Q: The target is a bacterial CDGSH iron-sulfur domain-containing protein.

Target sequence: MSEPVIAAKQPFSTDVKEGKSYYWCACGKSGKQPFCDGSHAGTEFSPVKYTAEKDRTVFFCGCKHTARQPLCDGAHAKL

Starting minibinder: SLSIDEEYDAVDEFIKVAQKEAGVSKKQATTYAPILLEALIKGIKTEKEAREAIEKTAKEIGQPVSEKVREIIVRFVVEKNN

Computed backbone of the complex, before any changes:
Amino acid sequence: MSEPVIAAKQPFSTDVKEGKSYYWCACGKSGKQPFCDGSHAGTEFSPVKYTAEKDRTVFFCGCKHTARQPLCDGAHAKL
Amino acid sequence: SLSIDEEYDAVDEFIKVAQKEAGVSKKQATTYAPILLEALIKGIKTEKEAREAIEKTAKEIGQPVSEKVREIIVRFVVEKNN
Repeated sequence: MSEPVIAAKQPFSTDVKEGKSYYWCACGKSGKQPFCDGSHAGTEFSPVKYTAEKDRTVFFCGCKHTARQPLCDGAHAKL
Repeated sequence: SLSIDEEYDAVDEFIKVAQKEAGVSKKQATTYAPILLEALIKGIKTEKEAREAIEKTAKEIGQPVSEKVREIIVRFVVEKNN
């Protein structure tokens, strides 16, 4: 049984662009948080694809415990 | 209860309004936006609950939140959840 690494106890803001895809790090090991850099290799985690439907600022989960992957739901506050 | 899209519509509007009404930068408004987002996710409906949530989250952020920004957040929470 594996737990993800907590990368940060607060979300990461990102200005996303309509039609662009972002690959969220689910394992917490990436050196390019909040996004995948391949560090999930050898773990049971895989990156989560987020495709932006419009230009906006979104908040990606940093603690990796969100129930709404890949976006923040406030779970970090309960850690 | 709000959909994720509705939550983010409110966040988009908050970022613009905070810059306009409180004179904060976009970066500062973006830093404060999670306070609003978390309150909306929790379904907070009253001014009292909103102010309590602001105090808790502001402490976690480690930055002071001006009264003007607090008033804007309270307004958004009450308006969107009622």

All structures and binding effects here are predictions and may be mistaken.

In round 1, what do the binder substitutions K26R/L37A do?

A: They are predicted to be damaging, so the starting design stays as the reference, the best so far. Originally, binder K26 forms a salt bridge with target D15, and binder L37 rests against target F59. The variant has no reliable pose. Arginine keeps the charge, while alanine may leave the aromatic ring less covered, but either change could be responsible.

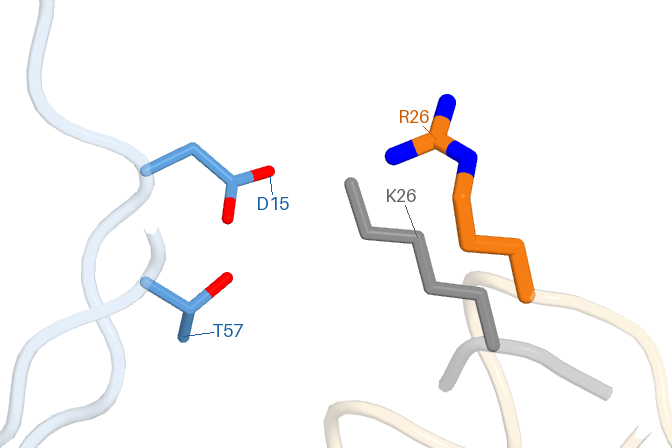
K26R beside target D15 and T57, with the old side chain gray, the new one orange and target residues blue. Here and below, any dashes link polar atoms that lie close in one sampled model; some don't hold up in repeat predictions, and the text doesn't count them.

Q: How does Y8R/A33S fare in round 2?

A: It is a large predicted loss. Binder Y8 lies across target R56, V58 and F59 and hydrogen-bonds to the F59 backbone, while binder A33 also touches that residue. The variant cannot be placed with confidence. Plausibly, arginine sacrifices the ring's packing and brings a positive charge near target R56.

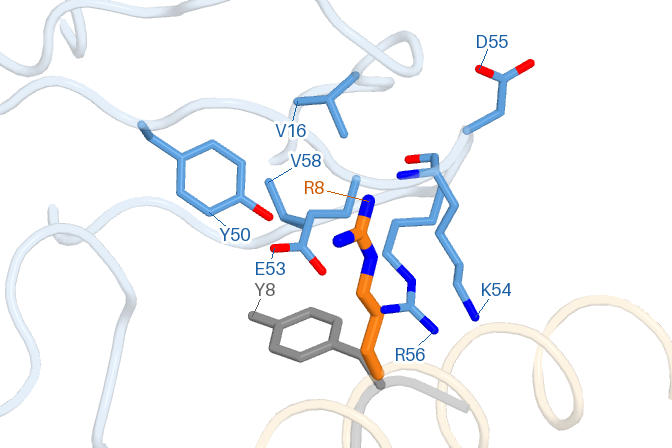
Y8R laid onto the earlier pose, with target residues including K54, R56 and V58.

Q: What about P34M/K42F in round 3?

A: This pair is predicted to be advantageous and becomes the reference. Binder M34 keeps proline's contacts with target P11 and F59 and also reaches Q10. Binder K42 has no stable partner, whereas F42 lies against target G74, A77 and K78. Both probably bury more surface, so neither gets sole credit.

Elsewhere, binder I15 meets target T57, binder I61 meets target Q10, and binder E38 shifts its packing from target G74 to H76. Salt bridges from binder D5 to target R56 and binder D9 to target K54 disappear.

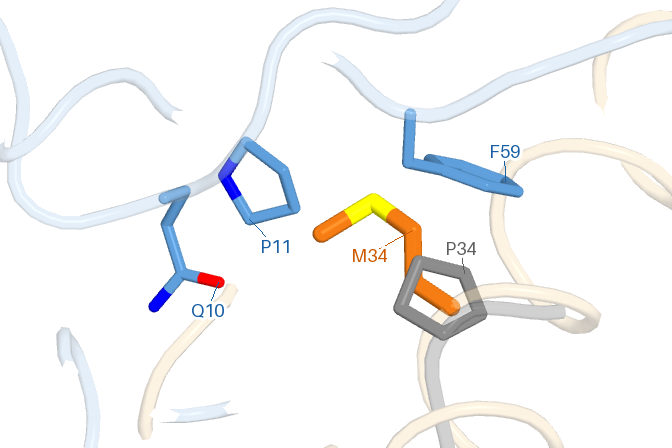
P34M with target Q10, P11 and F59.

Q: Round 2 changes A33, and so does round 4, with A33M/I41L. What happens?

A: The variant is expected to be a much weaker binder. In the reference, binder A33 sits against target F59, and binder I41 against target R68 and D73. No dependable pose emerges afterward. Methionine may crowd the ring, and leucine's different branching may fit poorly.

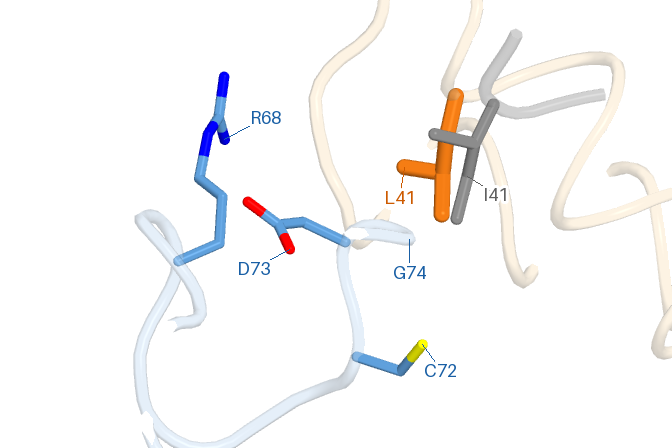
I41L with target R68, C72, D73 and G74.

Q: And A33M/E38K in round 5?

A: That is computed to be strongly unfavorable, with no trustworthy pose. Binder E38 normally touches and hydrogen-bonds to target H76. Lysine reverses the charge and cannot accept a hydrogen bond, which could compound any crowding of target F59 by binder M33.

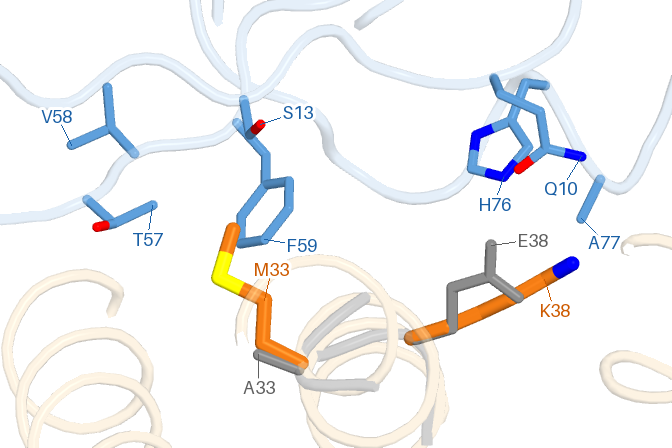
A33M/E38K laid onto the earlier pose, with target residues including F59, H76 and A77.

Q: Round 6 brings I4V/I61M. What is the result?

A: It is a predicted gain, and both substitutions join the reference. The smaller binder V4 still rests on target R68. Binder M61 only grazes target Q10, against which isoleucine packs, and binder E38 loses its packing with target H76 while keeping the hydrogen bond. These contacts do not explain the improvement.

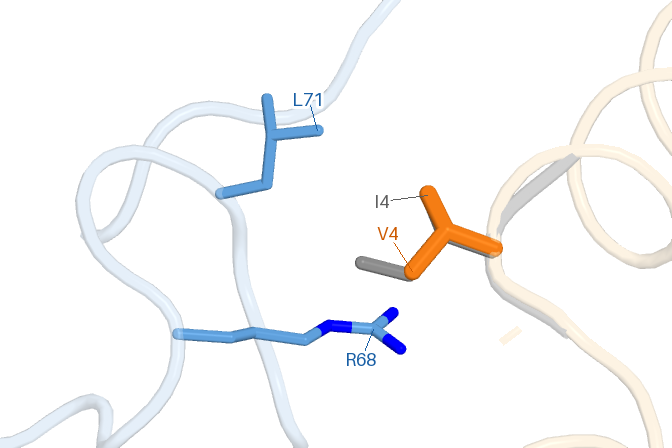
I4V with target R68 and L71.

Q: What does E7A/M34P do in round 7?

A: The design is predicted to bind far more weakly. Alanine removes the salt bridge from binder E7 to target R68, while proline at binder position 34 touches target P11 and F59, just as methionine now does. Binder Y8 trades target R56 for L71, and binder D9 regains target K54. The missing bridge is a likely cause, though proline may contribute.

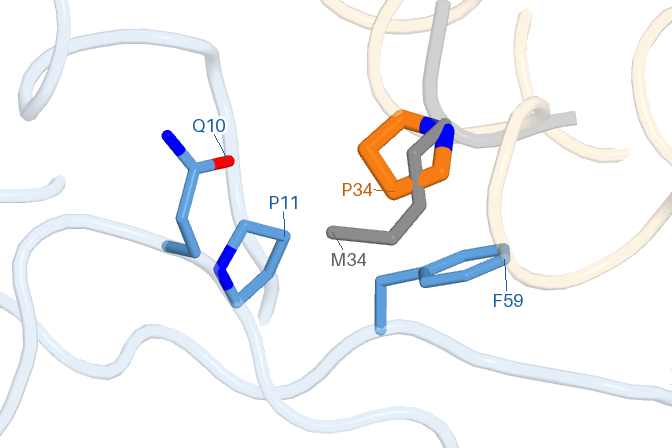
M34P with target Q10, P11 and F59.

Q: How about I15V/A33L in round 8?

A: This is predicted to be severely damaging. Binder I15 only brushes target T57 in the reference, whereas binder A33 directly meets target F59. The variant's placement is uncertain, but every replacement of A33 so far is larger and accompanies a loss. That suggests little spare room, although none comes alone.

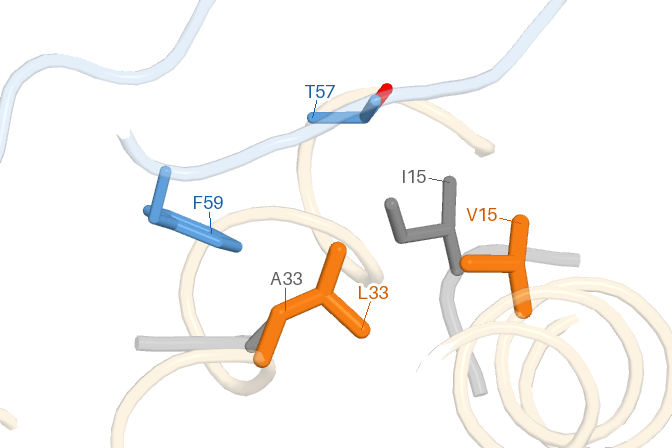
I15V/A33L with target T57 and F59.

Q: What follows from V4W/E7P in round 9?

A: A large predicted loss follows. Both binder positions let go of target R68, removing packing and a salt bridge together. Proline may also distort the first helix, since it lacks a backbone hydrogen-bond donor. Binder Y8 again moves from target R56 to L71, and binder F42 loses target K78.

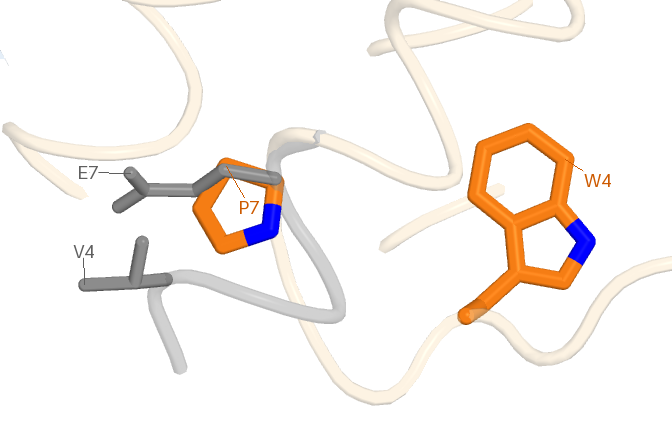
V4W/E7P with the old binder laid onto the new pose and no target residue near enough to draw.

Q: Round 10 is T30Y/I41Y. How does it compare?

A: It is computed to be highly unfavorable. Binder T30 borders target F59, and binder I41 fits against target R68 and D73. Two bulky tyrosines may hold the second helix away from the target, though without a credible pose this remains an inference.

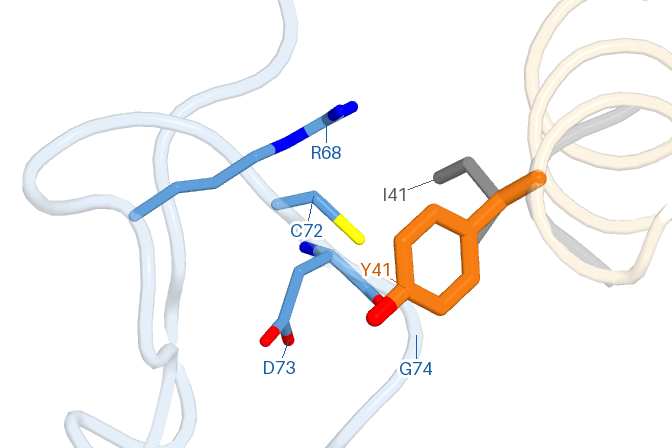
I41Y laid onto the earlier pose, with target R68, C72, D73 and G74.

Q: And K26V/I41V in round 11?

A: This variant is expected to be a weaker binder. Binder V26 cannot make lysine's salt bridge with target D15. Binder V41, one carbon smaller than isoleucine, keeps target D73 but no longer reaches R68. Either missing contact could account for the decline.

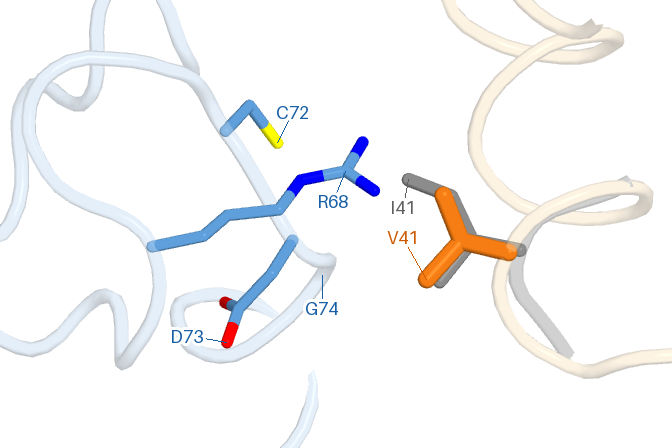
I41V with target R68, C72, D73 and G74.

Q: What comes of Y8D/F42Q in round 12?

A: It is predicted to bind much more weakly, and its pose is unresolved. Two aromatic binder residues go at once: Y8, which spans target R56, V58 and F59, and F42, which covers target G74, A77 and K78. Smaller polar side chains probably cannot replace those broad surfaces.

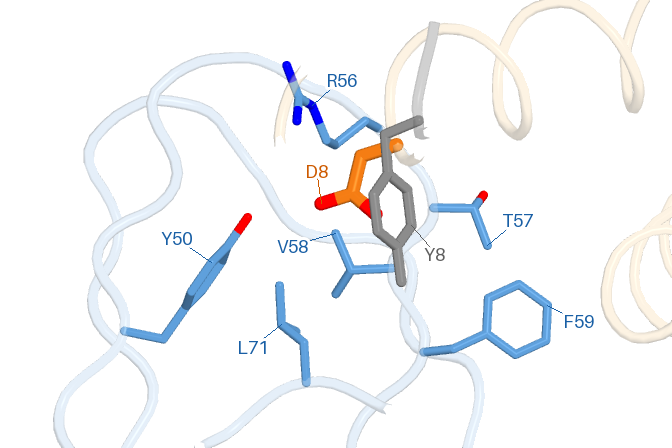
Y8D with target residues including R56, V58 and F59.

Q: How does round 13, V4N/E7M, turn out?

A: The pair is predicted to be very damaging. Binder N4 gains a hydrogen bond to target R68, but binder M7 hardly reaches that arginine and has no charge to pair with it. Binder Y8 also loses its hydrogen bond to the target F59 backbone. Restored salt bridges from binder D5 and D9 to target R56 and K54 apparently cannot compensate.

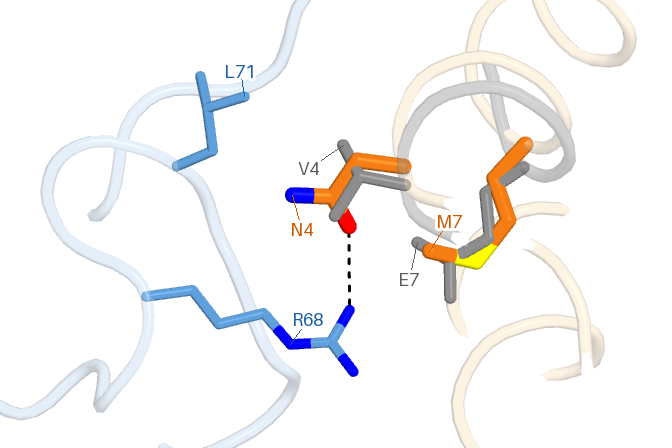
V4N/E7M with target R68 and L71.

Q: What about V4D/F42N in round 14?

A: The predicted loss is large. Binder D4 forms a salt bridge with target R68, and binder D5 picks up target R56, but binder N42 keeps none of phenylalanine's contacts with target G74, A77 and K78. Exposed charge pairs often yield little because water competes for them, so they may be a poor exchange for aromatic packing.

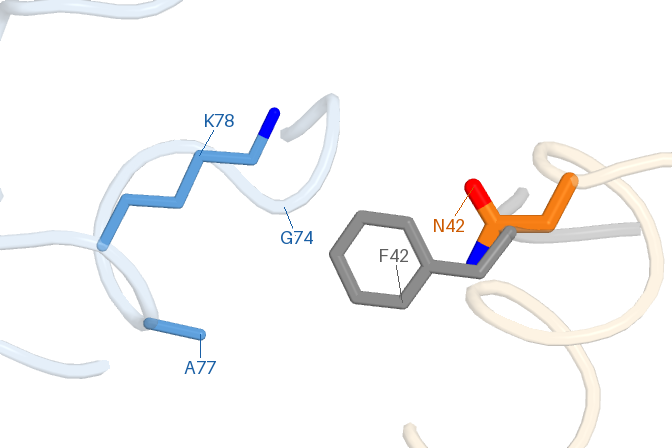
F42N with target G74, A77 and K78.

Q: Round 15 introduces D12Y/E38A. What is the effect?

A: It is computed to be markedly unfavorable. Binder Y12 still leans on target R56 but lacks aspartate's salt bridge, and binder A38 gives up the hydrogen bond to target H76. Binder F42 also slips off target G74 and A77. The two acids may help position the helices, though their separate effects are unknown.

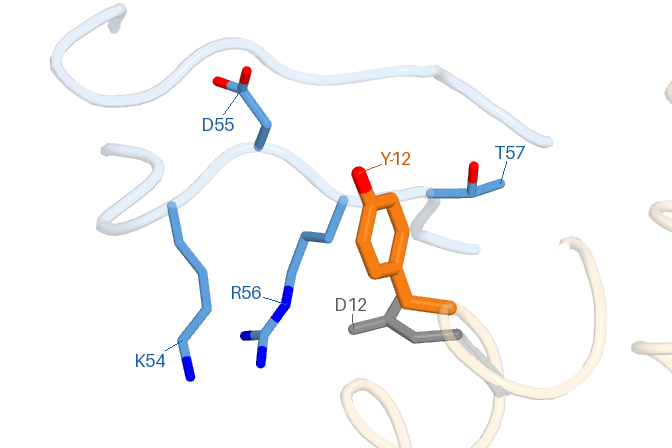
D12Y with target K54, D55, R56 and T57.

Q: And E7D/E38Q in round 16?

A: The result is expected to be a far weaker binder. Binder Q38 preserves the hydrogen bond to target H76, but the shorter binder D7 only skims target R68, and binder Y8 loses target R56. This suggests that position 7 needs reach as well as charge, although neutralizing position 38 could also matter.

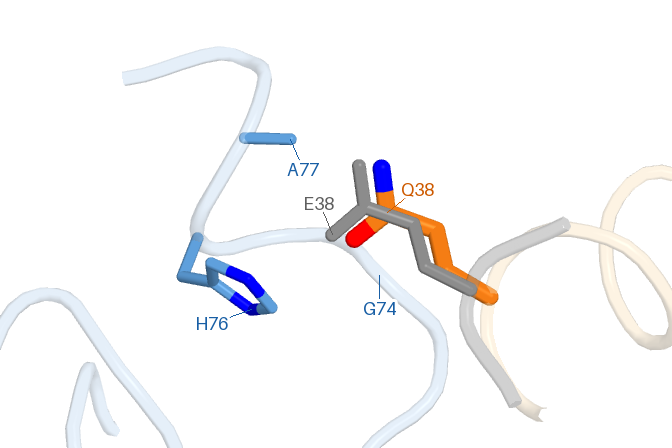
E38Q with target G74, H76 and A77.

Q: What does D12P/A33M give in round 17?

A: It gives a steep predicted loss, with no reliable placement. Proline removes the charge that pairs binder D12 with target R56 and may kink the first helix. Binder M33 again puts bulk where alanine fits against target F59.

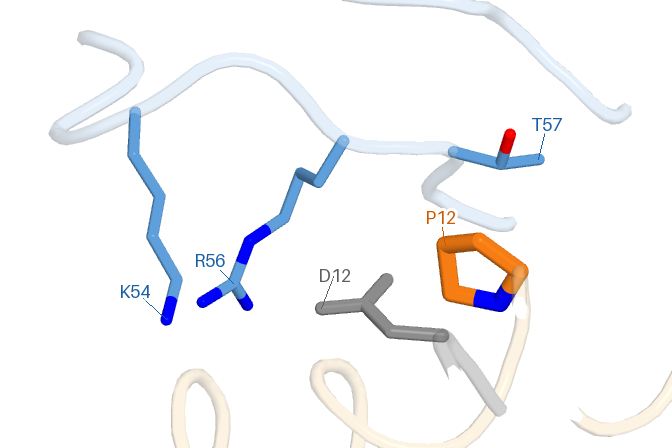
D12P with target K54, R56 and T57.

Q: How does L37N/E49D fare in round 18?

A: It is predicted to bind more tightly and becomes the reference. Binder N37 touches target F59 as leucine does, while binder position 49 has no lasting target contact before or after. Binder Y8 adds target T57, binder V11 reaches target F59 as binder T30 leaves it, and binder I41 gains target C72. The helices may settle into a better fit, but neither substitution can be singled out.

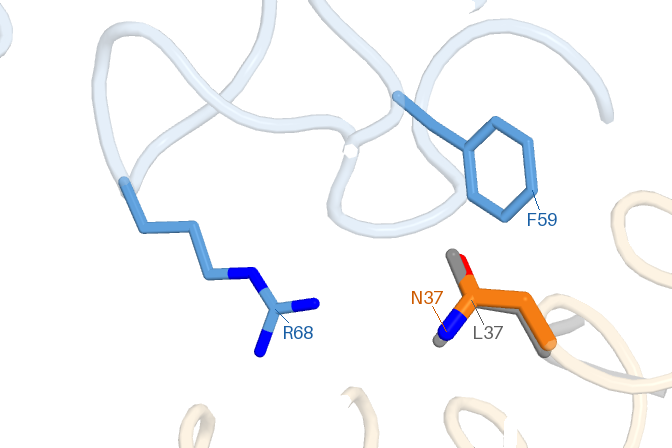
L37N with target F59 and R68.

Q: Which design is best overall?

A: The one carrying I4V/P34M/L37N/K42F/E49D/I61M. It is expected to be a much stronger binder than the start, and its interface is modelled with confidence.

Its sequence: SLSVDEEYDAVDEFIKVAQKEAGVSKKQATTYAMILNEALIFGIKTEKDAREAIEKTAKEMGQPVSEKVREIIVRFVVEKNN

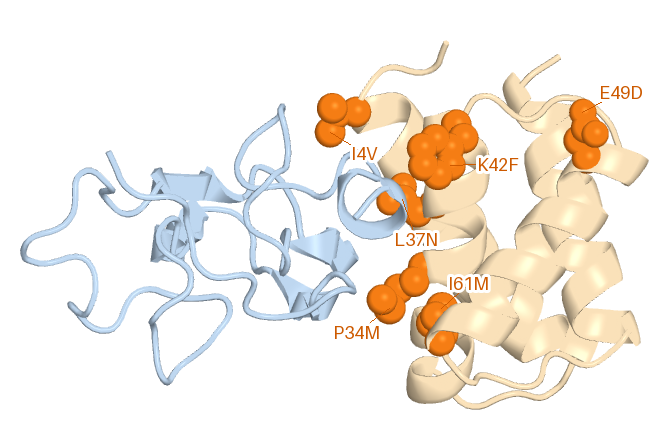
The whole final complex, with the target pale blue, the binder pale orange and side chains that differ from the start as orange spheres.

Q: What does this target want from a binder?

A: The predictions favor close packing around target F59, supplied by binder Y8, V11, A33, M34 and N37. Tyrosine at 8 offers both a ring and a hydrogen bond to the target backbone, alanine suits the apparently tight space at 33, and position 37 need not be hydrophobic. Further along, they favor binder I41 against target C72 and D73, and an aromatic F42 over target G74, A77 and K78.

Around that packing, the favored polar pairs are binder E7 with target R68, binder D9 and D12 with target R56, binder K26 with target D15, and binder E38 with target H76. A compact valine at binder position 4 also rests on target R68.

Because the substitutions come in pairs, these preferences are inferred. The predictions argue against enlarging binder A33, reshaping I41, shortening or neutralizing E7, removing the rings at 8 and 42, or putting proline in the first helix. Extra salt bridges elsewhere do not appear to make up for losing the main contacts.